User: How can a helical binder grip a face of β-strands and loops where greasy side chains lie among charged ones? The target is large ribosomal subunit protein bL21, and the binder is a 76-residue miniprotein.

Target: MYAIIETGGKQYRVQEGDILEVEKLGCEAGSVYSFDKVLAVAKDDGTVDFGKPYLKDVKVDAKVLEHGKGKKIIVFKYKPKKNERKKRGHRQPFTRVQIEKIM

Starting binder: GHMSPEERERERERMERIERKTEMLSEVIRQYERLLAERERSSDGKERERLERMINMREERGKEIMREILRVMREQ

Here is the predicted structure of the unmutated complex.
Amino acid sequence: MYAIIETGGKQYRVQEGDILEVEKLGCEAGSVYSFDKVLAVAKDDGTVDFGKPYLKDVKVDAKVLEHGKGKKIIVFKYKPKKNERKKRGHRQPFTRVQIEKIM
Amino acid sequence: GHMSPEERERERERMERIERKTEMLSEVIRQYERLLAERERSSDGKERERLERMINMREERGKEIMREILRVMREQ
Repeated sequence: MYAIIETGGKQYRVQEGDILEVEKLGCEAGSVYSFDKVLAVAKDDGTVDFGKPYLKDVKVDAKVLEHGKGKKIIVFKYKPKKNERKKRGHRQPFTRVQIEKIM
Repeated sequence: GHMSPEERERERERMERIERKTEMLSEVIRQYERLLAERERSSDGKERERLERMINMREERGKEIMREILRVMREQ
């Protein structure tokens, strides 16, 4: 059994037990988060359902393991009158979750 | 470990097939969502009929890919 969910503008193929990193969620680590944008589900009996665009009767619950930041991205600015560079470190915020249940 | 080099290679190939099919599915789902949104905006009966056929074709393709992924997941 697996589902296709949408979060942070991205799609993920998930099964129970999967650990994945998604765009940062507005919830506390240690809590259970419920993904309500479920695009499709494939059950073990071969049944496949598609949402229009979301399946309203399917929920994907996940435990929020931690929040973090991804790889650093350095942004340079160049000023025409001077040969000057400014550095800014930027790391993309994320939330790591473990899928607990697809129901 | 508990897996032979041959078993490890087969598992890697299996996972690659799943990922490739997942990318195909993602594209089909994006097409499907665009068609649903277009149908919602349409009021012309002939255009809506055409959109319904296209939506059904994408849904069937998506279901086919999802069943293919299930089959690969169940291999050894």

Expert: It has to cover the nonpolar patches while leaving polar groups with partners or access to water. This binder brings two helices to the task. Every structure and binding outcome here comes from prediction, with nothing measured. Each mutant is compared with the parent sequence, the best design up to that point.

User: What does leucine 70 to valine do, in the second helix?

Expert: The modelled interface deteriorates. Leu70 rests against the target's Tyr2, which the shorter valine only grazes. Binder Met73 and Arg74 also lose their packing with target Gln15 and Asp44, respectively, so leucine's reach probably helps seat this end of the helix.

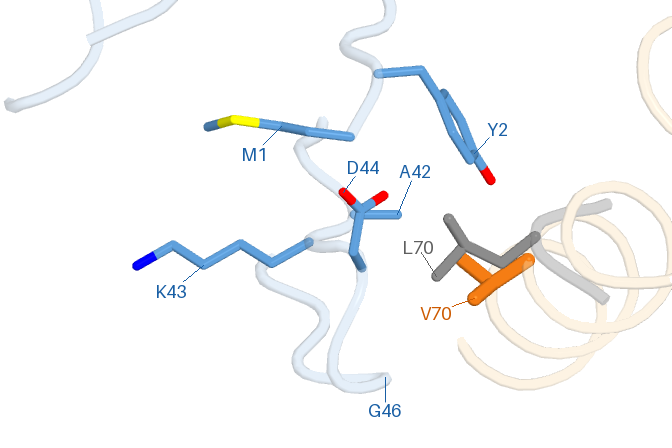
Leucine 70 to valine near target Tyr2 and Asp44, with the old side chain gray, the new one orange and target residues blue. The close-ups each come from a single predicted structure, whose polar contacts are dashed; the text counts only contacts that most of the models share.

User: And methionine 66 to glutamate, one turn earlier?

Expert: The modelled interface deteriorates sharply, and the binder cannot be placed reliably. Met66 lies among the target's Tyr2, Ala40, Val41, Ala42, Val48 and Phe50, with a backbone hydrogen bond to Tyr2. Burying a charge in such nonpolar surroundings would be costly.

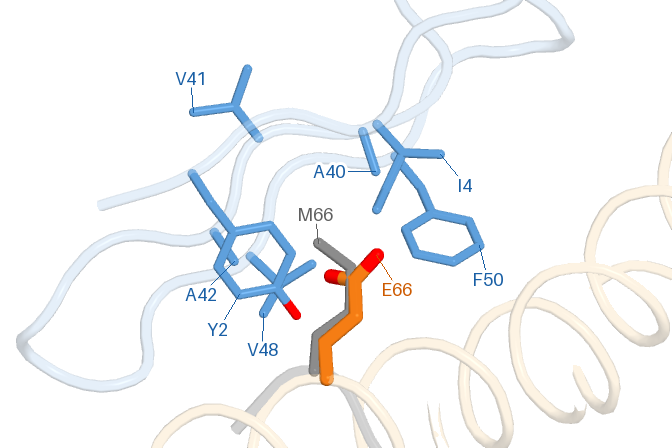
Methionine 66 to glutamate, with target Tyr2, Ala42, Val48 and Phe50.

User: What about methionine 66 to valine?

Expert: Again the modelled interface deteriorates severely, leaving no trustworthy binding position. Being nonpolar is evidently not enough: a short, branched side chain probably cannot fill the space that methionine occupies.

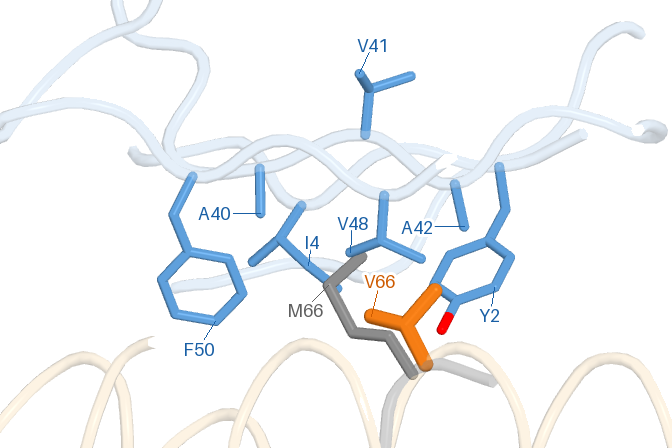
Methionine 66 to valine, laid onto the parent's pose beside target Tyr2, Val48 and Phe50.

User: How does lysine 63 to methionine fare?

Expert: It makes the modelled interface deteriorate greatly. Both side chains lie against target Val48 and Phe50. Elsewhere, binder Tyr32 gains contact with target Lys52, while binder Arg74 loses its packing with target Asp44. These small shifts do not explain so large a drop.

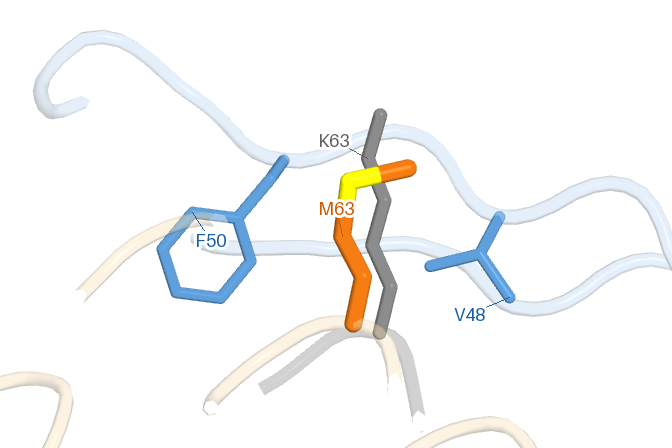
Lysine 63 to methionine beside target Val48 and Phe50.

User: What happens with isoleucine 69 to threonine?

Expert: The modelled interface improves greatly, and this mutant becomes the parent sequence. The smaller, more polar threonine keeps isoleucine's contact with target Tyr2, and farther away binder Glu59 gains a salt bridge with target Lys52. The helix may settle differently, though the local contacts do not show why.

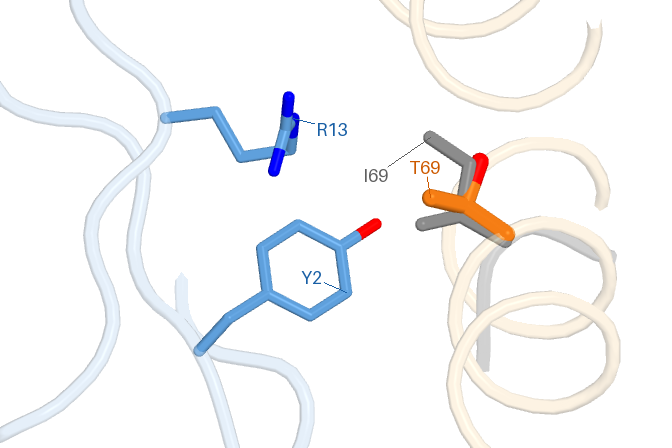
Isoleucine 69 to threonine near target Tyr2 and Arg13.

User: In the first helix, what of isoleucine 18 to valine?

Expert: The modelled interface is essentially unchanged, so the parent stays. Valine touches target Arg13 as isoleucine does, and although binder Met73 loses contact with that arginine, the cost seems negligible.

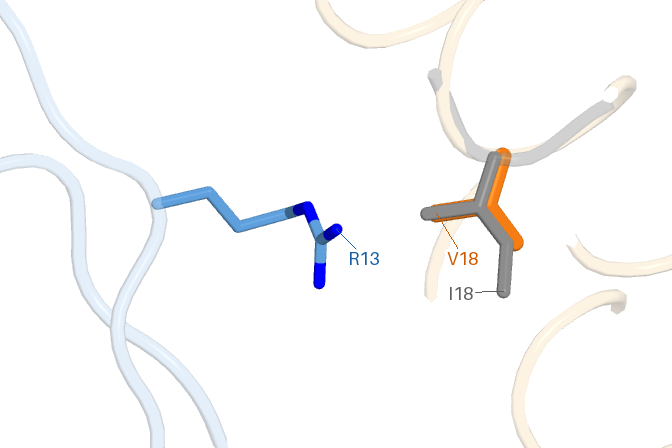
Isoleucine 18 to valine beside target Arg13.

User: And glutamate 33 to leucine?

Expert: Here the modelled interface improves. Glu33 sits close to the target's Glu6, putting two negative charges together. Leucine removes that pairing and nestles against target Leu39 and Pro53; either effect could contribute. The parent sequence now carries both Thr69 and Leu33.

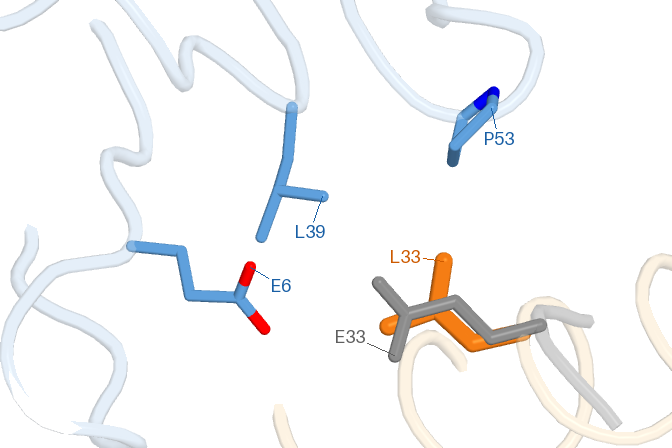
Glutamate 33 to leucine, with target Glu6, Leu39 and Pro53.

User: What does methionine 66 to isoleucine do on this parent?

Expert: The modelled interface deteriorates markedly. Isoleucine keeps the backbone hydrogen bond and still meets target Ala42, Val48 and Phe50, but no longer fits against Tyr2, Ala40 or Val41. Among other shifts, binder Ser26 loses its hydrogen bond to target Gln11. Together, the substitutions here suggest a need for a long, flexible, nonpolar chain.

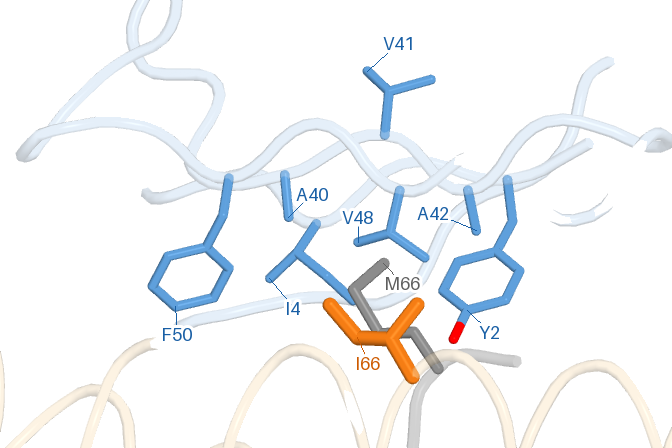
Methionine 66 to isoleucine among target Tyr2, Ala40, Val41 and Phe50.

User: How about glycine 62 to leucine, in the second helix?

Expert: That mutant's modelled interface deteriorates heavily. Gly62 only brushes target Phe50. Leucine presses against the ring, but binder Ile29 and Tyr32 lose their hold on it, and the bond from binder Ser26 to target Gln11 disappears. Glycine probably leaves the room that lets both helices close around Phe50.

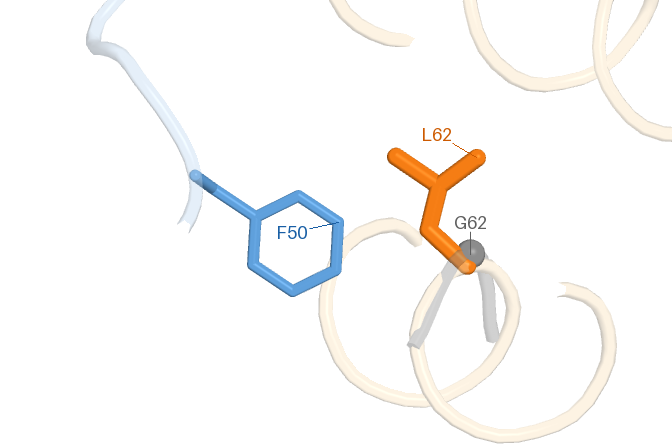
Glycine 62 to leucine beside target Phe50.

User: What follows from arginine 74 to glutamine, near the binder's C-terminus?

Expert: The modelled interface holds about level, and the substitution is not kept. In the current parent, Arg74 lies against target Asp44, forming a salt bridge and a hydrogen bond to its backbone. Glutamine hardly reaches it, although binder Leu70 gains contact there. Such polar links may add little when water competes for them.

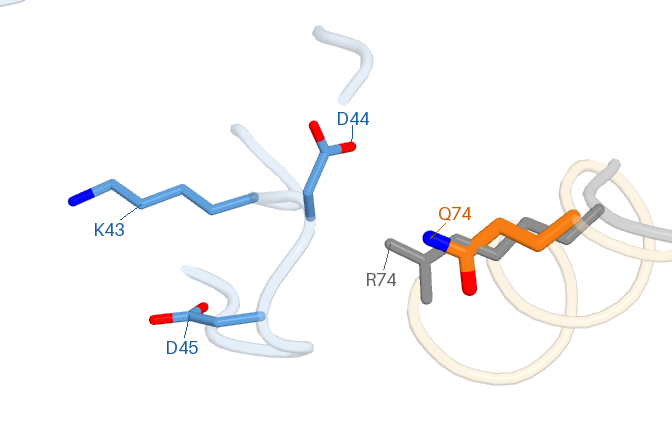
Arginine 74 to glutamine near target Lys43, Asp44 and Asp45.

User: And isoleucine 29 to valine, in the first helix?

Expert: The modelled interface deteriorates. Ile29 fits against target Ile4, Gln11 and Phe50, whereas valine merely skims Gln11, Leu39 and Phe50. The neighbouring hydrogen bond from binder Ser26 to Gln11 goes too. Isoleucine's extra carbon seems necessary for a snug fit.

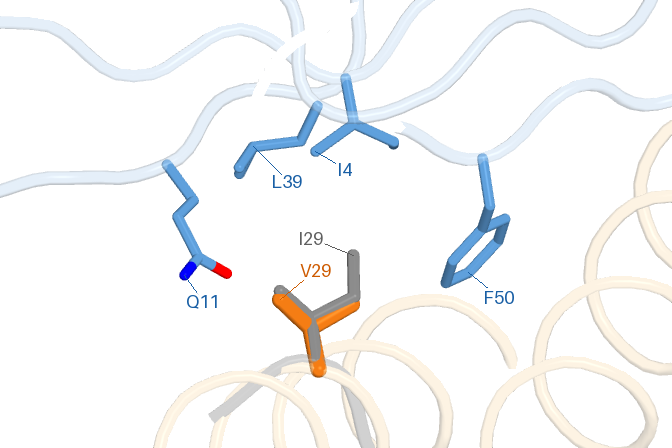
Isoleucine 29 to valine, with target Ile4, Gln11, Leu39 and Phe50.

User: What about the binder's lysine 46 to arginine?

Expert: Little changes in the modelled interface, so lysine stays. Neither side chain makes lasting contact with the target, and the charge is the same.

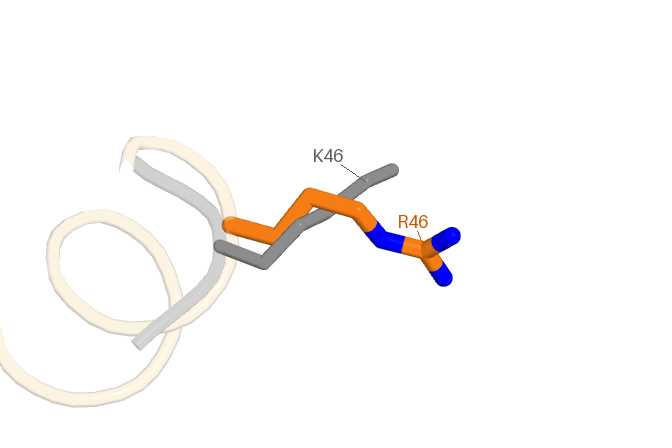
Lysine 46 to arginine, with no target residue near enough to be drawn.

User: How does lysine 63 to leucine turn out?

Expert: The modelled interface deteriorates steeply. Leucine keeps lysine's contacts with target Val48 and Phe50 and adds Asp49, but binder Met66 loses Phe50, and binder Ser26 its bond to target Gln11. Since methionine also fares poorly, this spot may suit lysine's combination of a nonpolar stem and a charged tip that can stay in water.

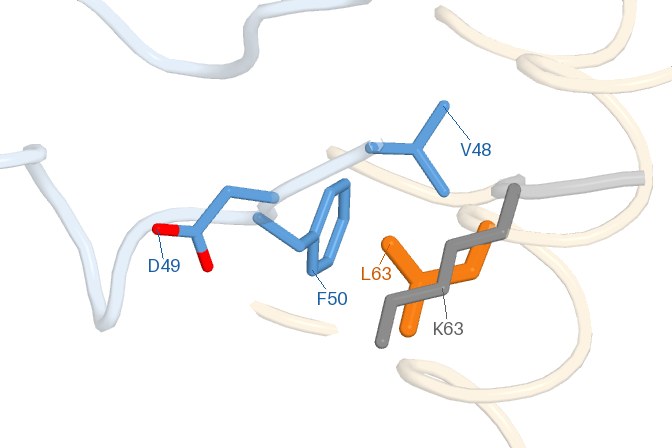
Lysine 63 to leucine beside target Val48, Asp49 and Phe50.

User: And glycine 62 to isoleucine?

Expert: By a wide margin, the modelled interface deteriorates. Like leucine, isoleucine meets target Phe50 directly. Binder Ile29 shifts from target Ile4 and Phe50 toward Leu39, and binder Ser26 again loses its hydrogen bond. New contacts with target Lys52 and Pro53 do not compensate, which reinforces the idea that bulk here displaces the first helix.

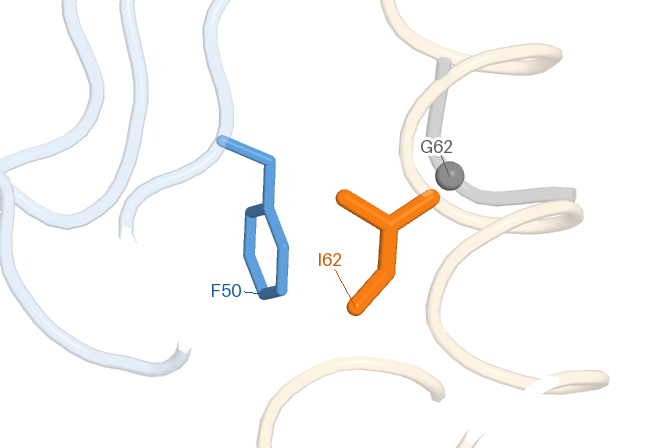
Glycine 62 to isoleucine beside target Phe50.

User: What does arginine 30 to glutamate do, in the first helix?

Expert: It leaves the modelled interface much as it was, and is not carried forward. Both side chains only graze target Gln11, which probably explains why even a charge reversal is tolerated.

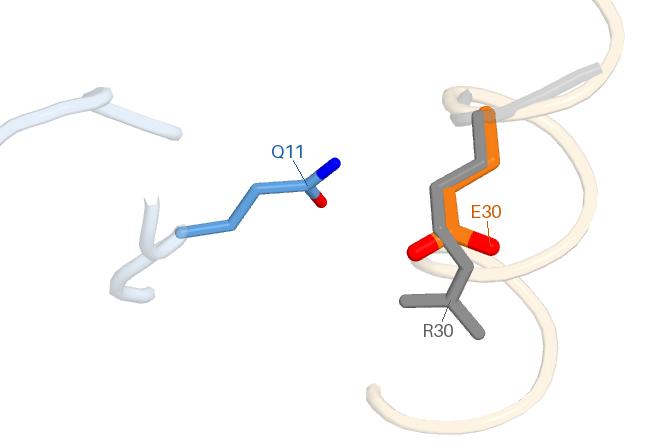
Arginine 30 to glutamate near target Gln11.

User: What about isoleucine 18 to valine, now that the parent has Leu33?

Expert: Once more the modelled interface stays about the same, and isoleucine is retained. In this parent Ile18 just brushes target Arg13. Valine sits more closely against it while binder Met73 loses its contact there, so the two effects may cancel.

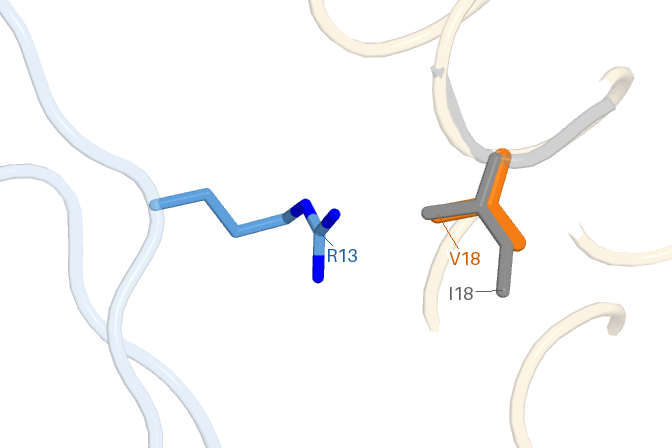
Isoleucine 18 to valine in the Leu33 parent, beside target Arg13.

User: And glutamate 59 to tryptophan, in the second helix?

Expert: The modelled interface deteriorates dramatically. Glu59 lies against target Phe50 and forms a salt bridge with target Lys52. Tryptophan touches both but cannot pair with the charge, and the bond from binder Ser26 to target Gln11 is lost. The missing charge, the added bulk or both could be responsible.

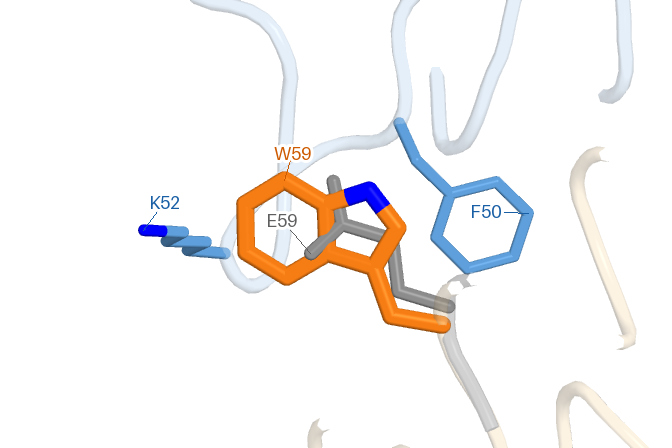
Glutamate 59 to tryptophan, with target Phe50 and Lys52.

User: What comes of isoleucine 18 to methionine?

Expert: With this substitution the modelled interface deteriorates. Methionine makes only glancing contact with target Arg13, as isoleucine does, so the contacts offer no explanation. Valine's tolerance hints that a compact, branched side chain suits the position.

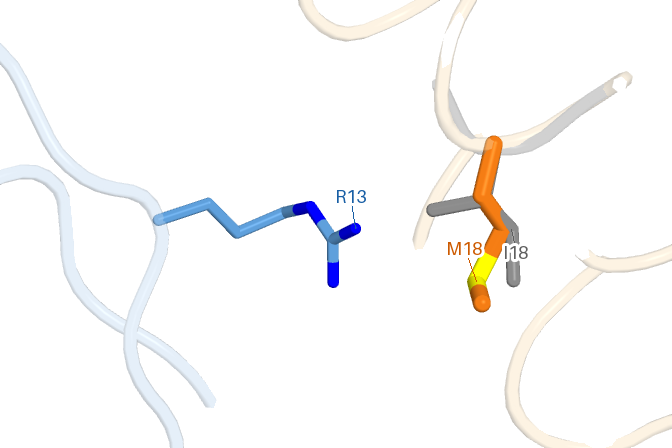
Isoleucine 18 to methionine beside target Arg13.

User: Which design is best overall?

Expert: The one combining isoleucine 69 to threonine with glutamate 33 to leucine. Its modelled interface is greatly improved over the start and is predicted with confidence.

Final binder: GHMSPEERERERERMERIERKTEMLSEVIRQYLRLLAERERSSDGKERERLERMINMREERGKEIMRETLRVMREQ

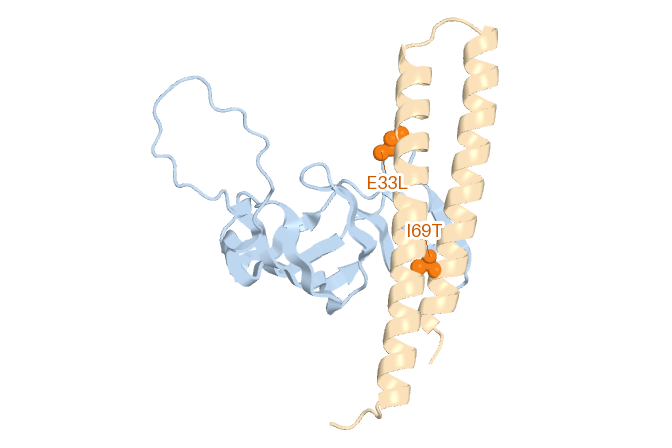
The whole final complex, with the target pale blue, the binder pale orange and the side chains that differ from the start as orange spheres.

User: So what does this target want from a binder?

Expert: The predictions favor a closely fitted nonpolar core around the target's Tyr2, Ile4, Val48 and Phe50. On the binder, that means flexible methionine at 66, the reach of isoleucine at 29 and leucine at 70, and glycine at 62 to leave space for Phe50. Threonine is preferred to isoleucine at 69, and leucine to glutamate at 33, beside target Glu6, Leu39 and Pro53.

Around that core they favor binder Lys63, and binder Glu59 paired with target Lys52. The hydrogen bond from binder Ser26 to target Gln11 vanishes in many poorer mutants, so it may signal good seating, though serine itself is never varied. Binder positions 30, 46 and 74 tolerate the polar replacements tried, and 18 accepts valine but not methionine.

They disfavor charge or branching at 66, shortening at 29 or 70, bulk at 62, and nonpolar replacements at 59 or 63. Against this target, added hydrophobic surface is predicted to help only where it fits without disturbing its neighbours.